The target was proteasome activator subunit 4-like from flowering plants (Mesangiospermae), and the sequence used may represent a single domain of the protein. The binding site combined helical and loop segments, with basic and aromatic side chains lying close together. The binder was a 121-residue nanobody.

Target sequence: MHLYNAWLPPPVAEETKKEKDSFRTVLNSVKNSYKPDDPDSVYSTLKWISVLELFIKAKSELYLEDVAELVQFGIELFNISQNKLYAQVRWGNLLVRVLNKYRKKLAFKVQWRPLYDTLIHTHFTRNTGPEGWRLRQRHFQTITSLVRSCRRFFPAGSALEIWNEFW

Starting nanobody sequence: QVQLQESGGGLVQAGGSLRLSCAASGTTYTPNLMGWYRQAPGKEREFVAAIDYDGEADYADSVKGRFTISRDNAKNTVYLQMNSLKPEDTAVYYCAVLIPVRGSGVLENYWGQGTQVTVSS

Here is the predicted structure of the unmutated complex.
């Protein structure tokens, strides 16, 4: 007896396709929220993070091209948000979740160098501002997690600590 | 200059097997990641399989259980053993590597020219 399945709609394959199509619609909305000539518009993208997380948390996989596009866009927004710590925290944490789920499937679909360069700059040379210590602690945690999630796409060995690439 | 050369493509009957190879030359570095993508006419290039330096592999759902990726680090070569081939597997197969750029400490993507695989019914 399957009480929960007695009222369910069409087969899982059809629901998975609808979910994948809905993700594309949300991704388009996220990209439309950002105005390239107004970097502060990154704050307008943050309202979509929770919705994107729901799609990533689902058991089914999304179209890999759409996921790669999300990652590449997220790297772009992360990189332009160097003085917007909260935006970096939000986009950074989303990137961690996506990278942990899709692993090597994304390796050849994403340009990793922009993220690598930003993480090096942020980790070793970033300027500290007057932001509250709690946000700065969350930001450090986000950077650390992102480095761990990306290490296979970076030079061999330990992630950023071996990026002292001149040894 | 890093160069990738695929081989092993061809025409095969459904249910048959092919083994693709891709050798990376023009570098002394061992690639961190090596992998395969494919592109059927009128479709976007899609992920098939990738294998890291430690031998851990990921596969597309459509090929799991039928395809096996492996690598030989001494030869900087990646292999794709394709079994139980279906007409849907017909595509140009591209090799890809993620490999260190000399002097920079970062990894770059390189792509092969592709090899045709045609599976007839």

Residues are numbered sequentially along each chain, without an antibody numbering scheme. All structures and binding effects described here were predicted by computation, and none was measured. Each design was made from, and compared with, the best design up to that point, termed the reference.

## Design 1: D58Q+V97Y

In the D58Q+V97Y variant, predicted recognition of the target was far poorer than in the reference, the starting nanobody. Asp58 in CDR2 had packed against target Arg103 and Lys104, forming a salt bridge with the former and a hydrogen bond to the backbone of the latter. Val97 in CDR3 had only grazed target Phe108. The variant could not be placed reliably on the target. Loss of the negative charge or the bulk of tyrosine could have been responsible.

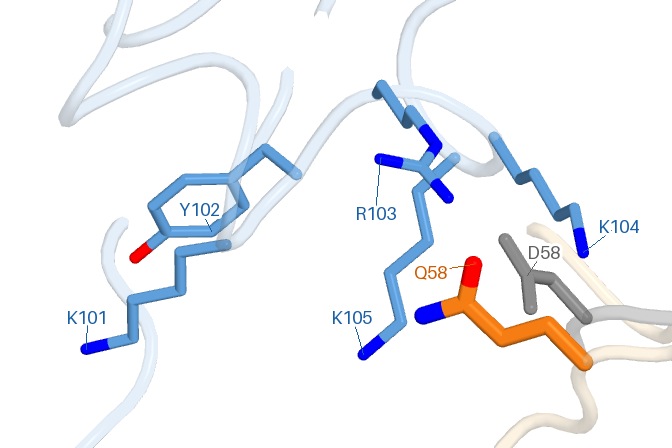
D58Q near target Arg103, Lys104 and Lys105, with the old side chain in gray, the new one in orange and target residues in blue. Here and below, any dashes link polar atoms that lie close in one sampled model; only those that persist from model to model count as bonds in the text.

## Design 2: A50I+E108D

A50I+E108D greatly weakened predicted affinity, and no dependable binding arrangement emerged. Ala50 in CDR2 had rested against target Lys104, whereas binder Glu108 in CDR3 had no consistent target contact. Isoleucine may have been too large for the space beside the lysine, although an effect of Asp108 on the CDR3 loop could not be excluded.

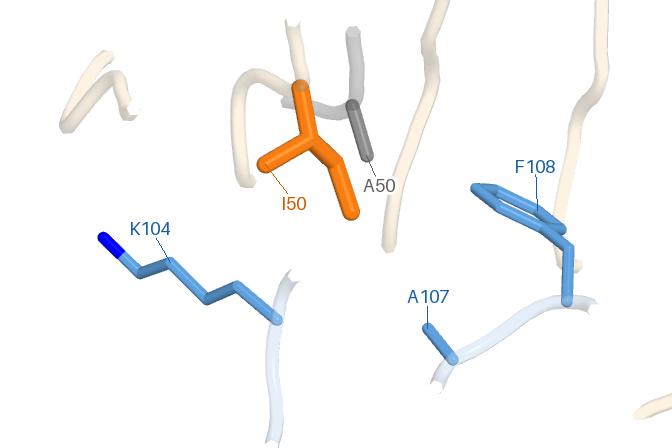
A50I with target Lys104, Ala107 and Phe108.

## Design 3: L33S

The predicted result of L33S was a large setback. Leu33 in CDR1 had packed against target Lys104, Phe108 and Phe153, and with serine in its place the complex could not be modelled with confidence. A small polar side chain presumably could not cover the aromatic rings and the aliphatic stem of the lysine.

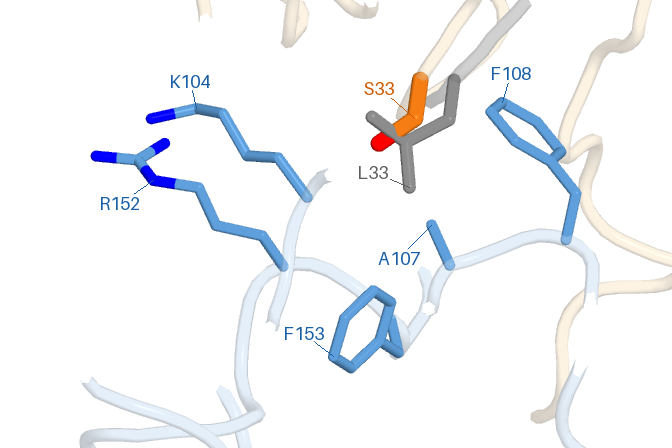
L33S with target Lys104, Phe108 and Phe153.

## Design 4: G105L

In the G105L variant, predicted recognition was about equal to that of the reference. Gly105 in CDR3 had made only marginal contact with target Tyr116 and Pro155, whereas leucine packed against Tyr116. The position evidently had room for a larger side chain, but added hydrophobic contact brought no clear benefit, and the mutation was not kept.

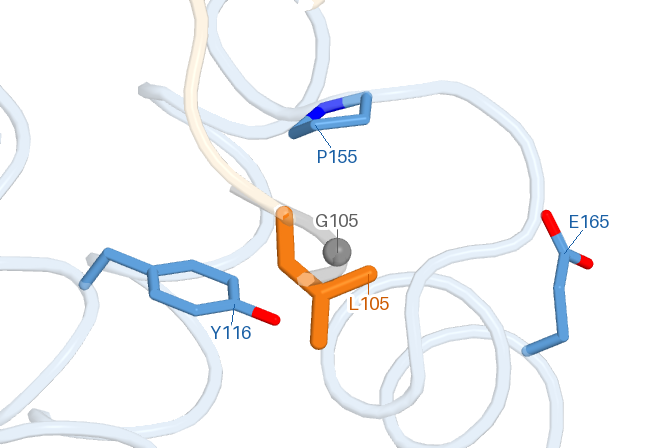
G105L with target Tyr116 and Pro155.

## Design 5: E56D+V97S

E56D+V97S improved predicted affinity, and this design became the reference. Glu56 in CDR2 had formed a salt bridge with target Arg103, while the shorter aspartate paired with both Arg103 and Lys104. Binder Ser97, like the valine before it, scarcely reached target Phe108.

Nearby, binder Asp58 gained a salt bridge with target Lys104 and binder Leu33 packed against target Arg152, while binder Asp52 lost its salt bridges with Lys104 and Arg152. The rearranged charge pairs offered a plausible explanation, but neither mutation was tested alone, so the gain belonged to the pair.

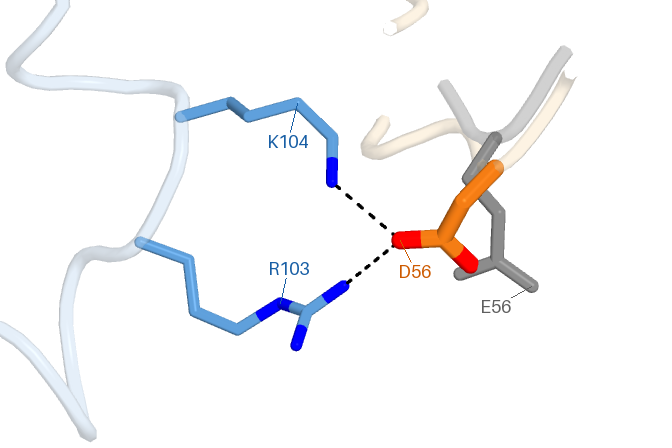
E56D with target Arg103 and Lys104.

## Design 6: M34I+L107K

M34I+L107K amounted to a predicted setback. Position 34 in CDR1 stayed at the fringe of target Phe108 with either side chain. Leu107 in CDR3 had packed against target Phe153, Phe154 and Pro155. Lysine retained this packing and added hydrogen bonds to the target backbone from Arg152 to Phe154.

Other packing also appeared, including binder Pro100 against target Pro155. However, binder Asn32 lost its hydrogen bond to the backbone of target Phe154, binder Leu33 left target Arg152, and binder Asp56 lost its salt bridge with target Arg103. These losses, or the cost of placing a charge against a hydrophobic patch, may have outweighed the new contacts.

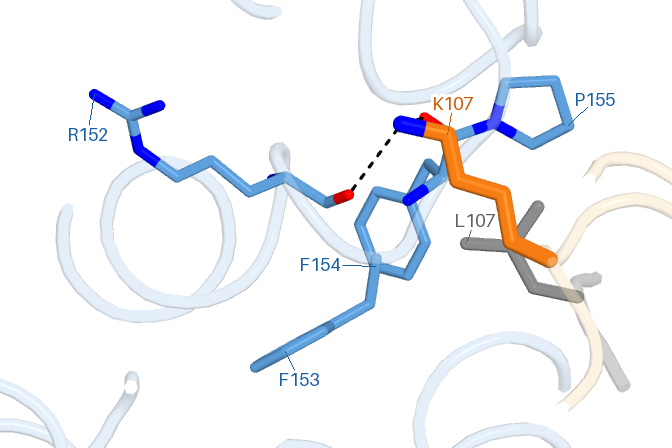
L107K with target Arg152, Phe153, Phe154 and Pro155.

## Design 7: G105P

In the G105P variant, predicted recognition was improved over the reference, and the proline was carried forward. Where the CDR3 glycine had hardly engaged the target, proline packed against target Arg113 and Tyr116. The adjacent binder Val106 gained contact with target Phe154, although binder Leu33 moved off target Arg152. Leucine had also reached Tyr116 without benefit, so proline probably contributed something further, such as holding the loop in a shape suited to this surface.

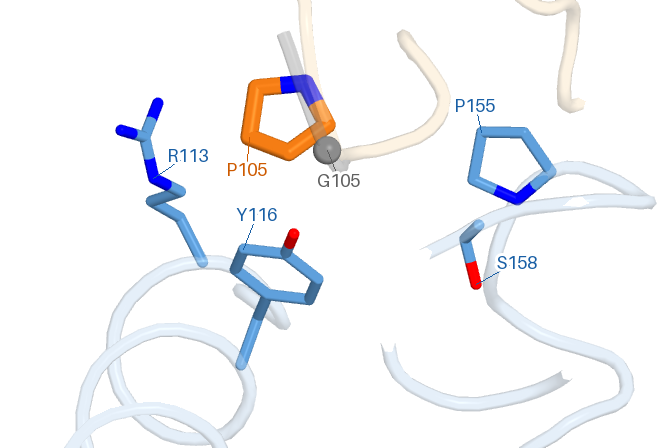
G105P with target Arg113, Tyr116, Pro155 and Ser158.

## Design 8: D58R

D58R sharply weakened predicted affinity and left the binding mode unresolved. Asp58 in CDR2 had formed salt bridges with target Arg103 and Lys104, packed against both, and hydrogen-bonded to the Lys104 backbone. Arginine placed a long, positively charged side chain opposite these basic residues, making repulsion and crowding the likely causes.

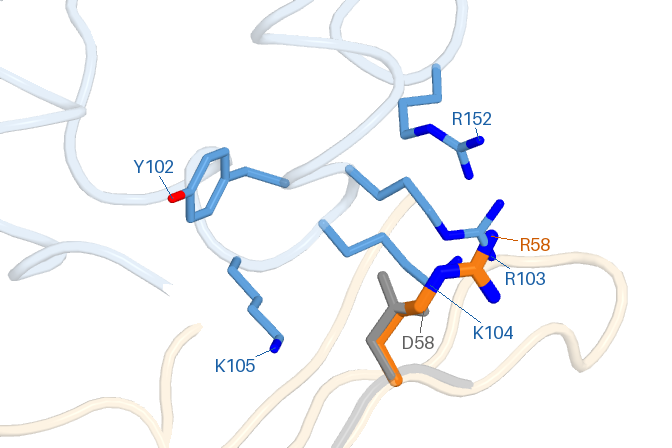
D58R overlaid on the reference pose, with target Arg103, Lys104 and Lys105.

## Design 9: D58Y+V106I

The predicted result of D58Y+V106I was a large setback, with no credible model of the complex. Tyrosine removed the CDR2 carboxylate that had paired with target Arg103 and Lys104. Isoleucine enlarged Val106 in CDR3, which had packed against target Arg113, Tyr116 and Phe154. The earlier results at position 58 made the tyrosine the likelier cause, but the effect of isoleucine remained unknown.

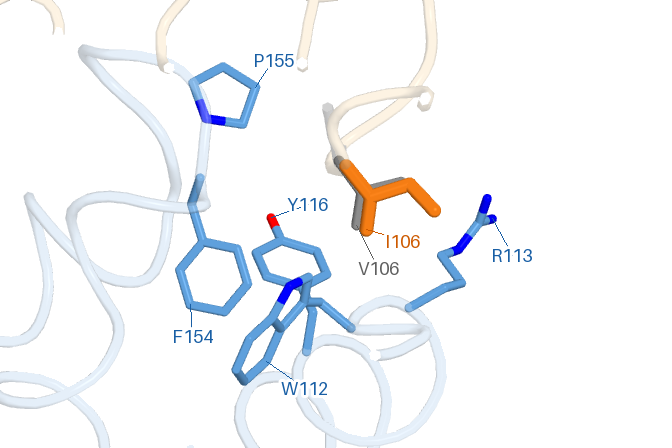
V106I with target Arg113, Tyr116 and Phe154.

## Design 10: I51Y+N109W

In the I51Y+N109W variant, predicted recognition was far poorer than in the reference. Ile51 in CDR2 had only brushed target Lys104, while Asn109 in CDR3 had packed against target Phe108 and hydrogen-bonded to its backbone. The variant had no well-defined position on the target. Tryptophan may have disrupted the close polar contact, or tyrosine may have distorted CDR2, since residue 51 usually points into the nanobody itself.

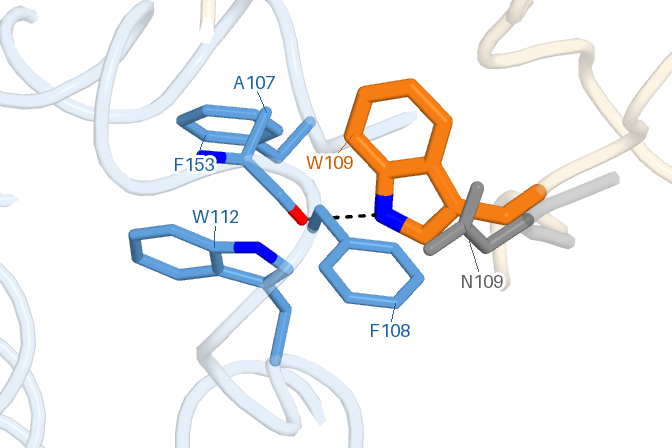
N109W with target Ala107, Phe108, Trp112 and Phe153.

## Design 11: D58S

D58S weakened predicted affinity. In CDR2, serine still packed against target Lys104, but the salt bridges with Arg103 and Lys104 and the backbone hydrogen bond were gone. Binder Asp56 also lost its pairing with target Arg103. New packing of binder Asp52 and Asp56 on Lys104, and a salt bridge between binder Asp54 and target Arg152, did not compensate.

The loss was milder than with arginine. Together, the position 58 variants suggested that the negative charge mattered and that a small neutral replacement was the least disruptive of those tried.

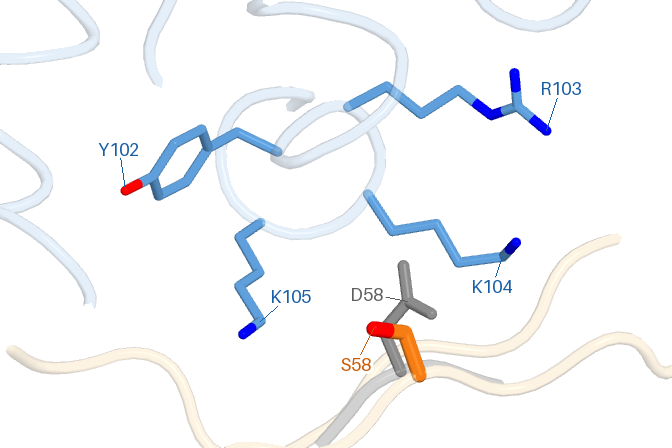
D58S with target Arg103, Lys104 and Lys105.

## Design 12: V106G

V106G was a predicted setback. Val106 in CDR3 had packed against target Arg113, Tyr116 and Phe154, whereas glycine lay only loosely beside Tyr116 and Pro155. Binder Ser104 gained a hydrogen bond to target Arg113, and binder Leu33 gained packing on target Arg152 and Phe153. These were apparently insufficient to replace the nonpolar surface of valine, and glycine may also have loosened the loop.

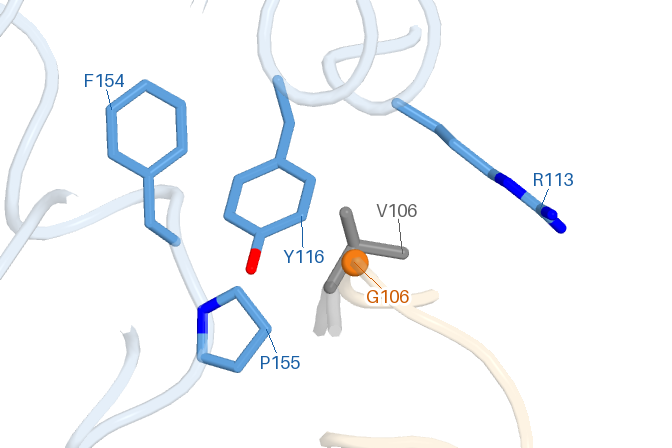
V106G with target Arg113, Tyr116, Phe154 and Pro155.

## Design 13: L33I

In the L33I variant, predicted recognition was improved, and this design became the reference. In the preceding reference, Leu33 in CDR1 had packed only against target Lys104. Isoleucine kept that contact and also reached target Ala107, Phe108, Arg152 and Phe153.

Binder Asp56 gained a backbone hydrogen bond with target Lys104, while framework Tyr37 lost its hydrogen bond to the backbone of target Lys105 and binder Ala50 drew away from Lys104. Leucine and isoleucine are isomers, so the gain probably reflected a better fit of the β-branched shape. Taken with L33S, this suggested that both hydrophobicity and shape mattered here.

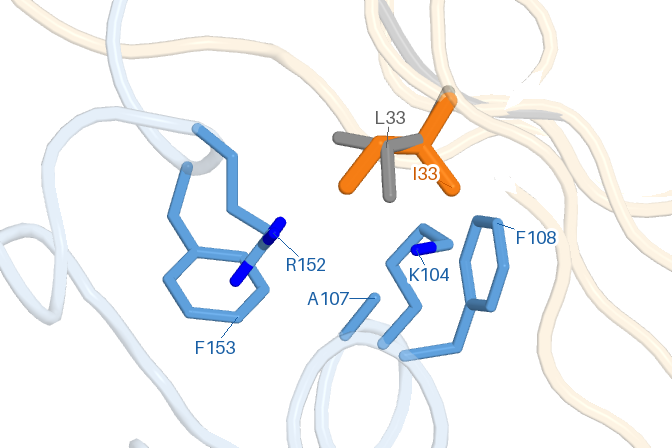
L33I with target Lys104, Ala107, Phe108, Arg152 and Phe153.

## Design 14: N32Y+D52W

N32Y+D52W greatly weakened predicted affinity, and the complex could no longer be modelled reliably. Asn32 in CDR1 had hydrogen-bonded to the backbone of target Arg152 and Phe154. Asp52 in CDR2 had packed against target Lys104 and, in this reference, again formed a salt bridge with it. Both mutations replaced compact polar groups with large rings, and either could have spoiled the fit.

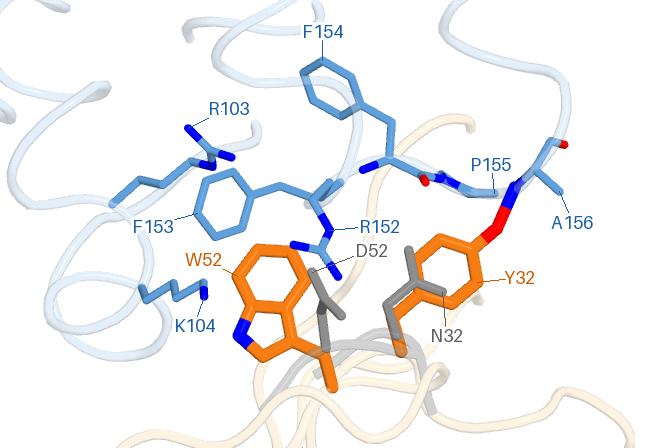
N32Y+D52W with target Lys104, Arg152, Phe153 and Phe154.

## Design 15: A50D

The predicted result of A50D was a large setback. Ala50 in CDR2 had been only in slight contact with target Lys104, yet the aspartate variant gave no trustworthy binding arrangement. The contacts alone did not explain this. An acid near a lysine might seem favorable, but the position may have been too enclosed for a larger or charged group, consistent with the result for A50I+E108D.

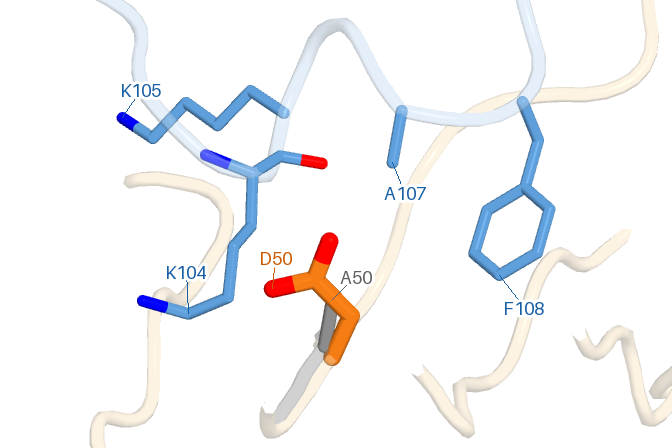
A50D overlaid on the reference pose, with target Lys104, Ala107 and Phe108.

## Design 16: G35N+D56N

In the G35N+D56N variant, predicted recognition was far poorer than in the reference, and the placement of the nanobody was uncertain. Gly35 in CDR1 had lain just within reach of target Phe108. Asp56 in CDR2 had formed salt bridges with target Arg103 and Lys104, along with a backbone hydrogen bond to Lys104. Asparagine at 56 preserved the shape but removed the charge, while at 35 it added a side chain where there may have been no room. The two effects could not be separated.

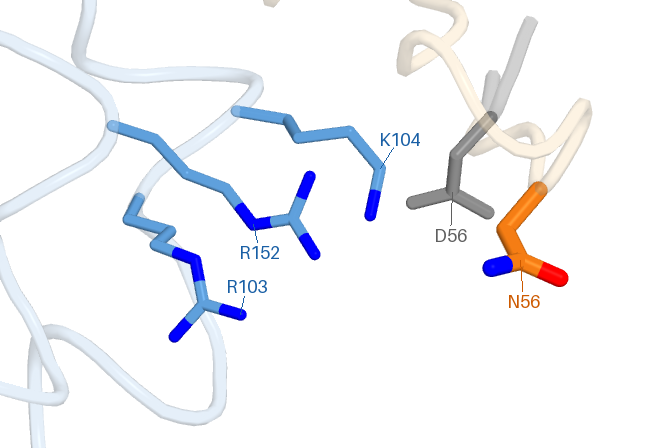
D56N with target Arg103, Lys104 and Arg152.

## Design 17: P105S+L107F

P105S+L107F weakened predicted affinity. Pro105 in CDR3 had packed against target Tyr116 and made a backbone hydrogen bond with target Ser158. Serine packed against and hydrogen-bonded to Tyr116 but lacked the Ser158 contact. Binder Phe107 covered target Phe153, Phe154 and Pro155, as leucine had.

Framework Tyr37 regained its hydrogen bond to the backbone of target Lys105, and binder Leu98 lost contact with target Ala107. Reduced loop rigidity would fit the result for G105P, although phenylalanine may also have contributed.

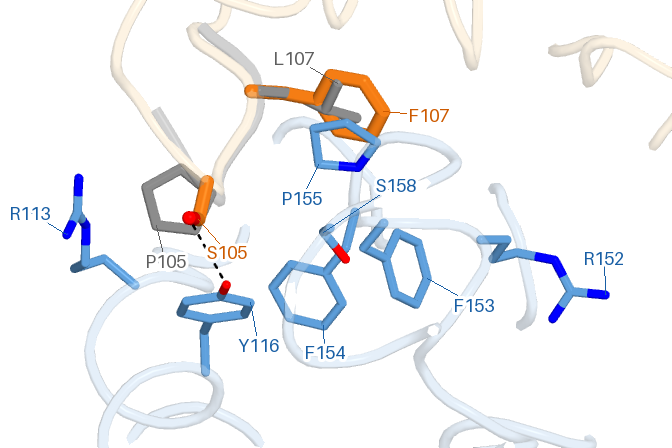
P105S+L107F with target Tyr116, Phe153, Phe154, Pro155 and Ser158.

## Final design and interface preferences

The best design overall was design 13, carrying L33I+E56D+V97S+G105P. Its predicted binding was far better than that of the starting nanobody, and its interface was modelled with confidence.

Final nanobody sequence: QVQLQESGGGLVQAGGSLRLSCAASGTTYTPNIMGWYRQAPGKEREFVAAIDYDGDADYADSVKGRFTISRDNAKNTVYLQMNSLKPEDTAVYYCASLIPVRGSPVLENYWGQGTQVTVSS

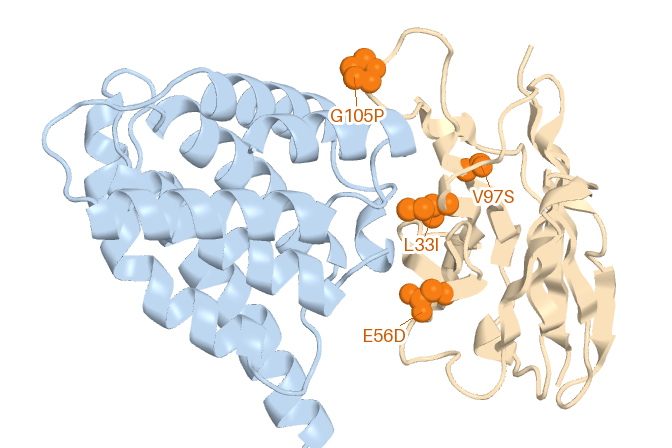
The final complex, with the target in pale blue, the binder in pale orange and side chains differing from the start as orange spheres.

The predictions favored short acidic side chains in CDR2 opposite target Arg103 and Lys104. The evidence was strongest for Asp58, with Asp56 and Asp52 supported only by combined mutations. Against the target surface around Phe108 and Phe153, they favored a branched hydrophobic residue at binder position 33, with isoleucine the best tried. Binder Tyr37, Ala96, Leu98 and Trp111 also packed on Phe108 but were not varied, and binder Asn32 hydrogen-bonded to the adjoining target backbone.

In CDR3, the preferred combination was Pro105, Val106 and Leu107, providing a presumably rigid, nonpolar surface against target Arg113, Tyr116 and the segment from Phe153 to Pro155. The predictions disfavored removing or reversing the charge at binder position 58, serine at 33, glycine at 106, and replacing the small Ala50. Every design that introduced an aromatic residue also fared worse, though always alongside another mutation. Overall, the models favored modest changes of shape that preserved charge pairing and hydrophobic packing, and additional contacts did not by themselves make a design better.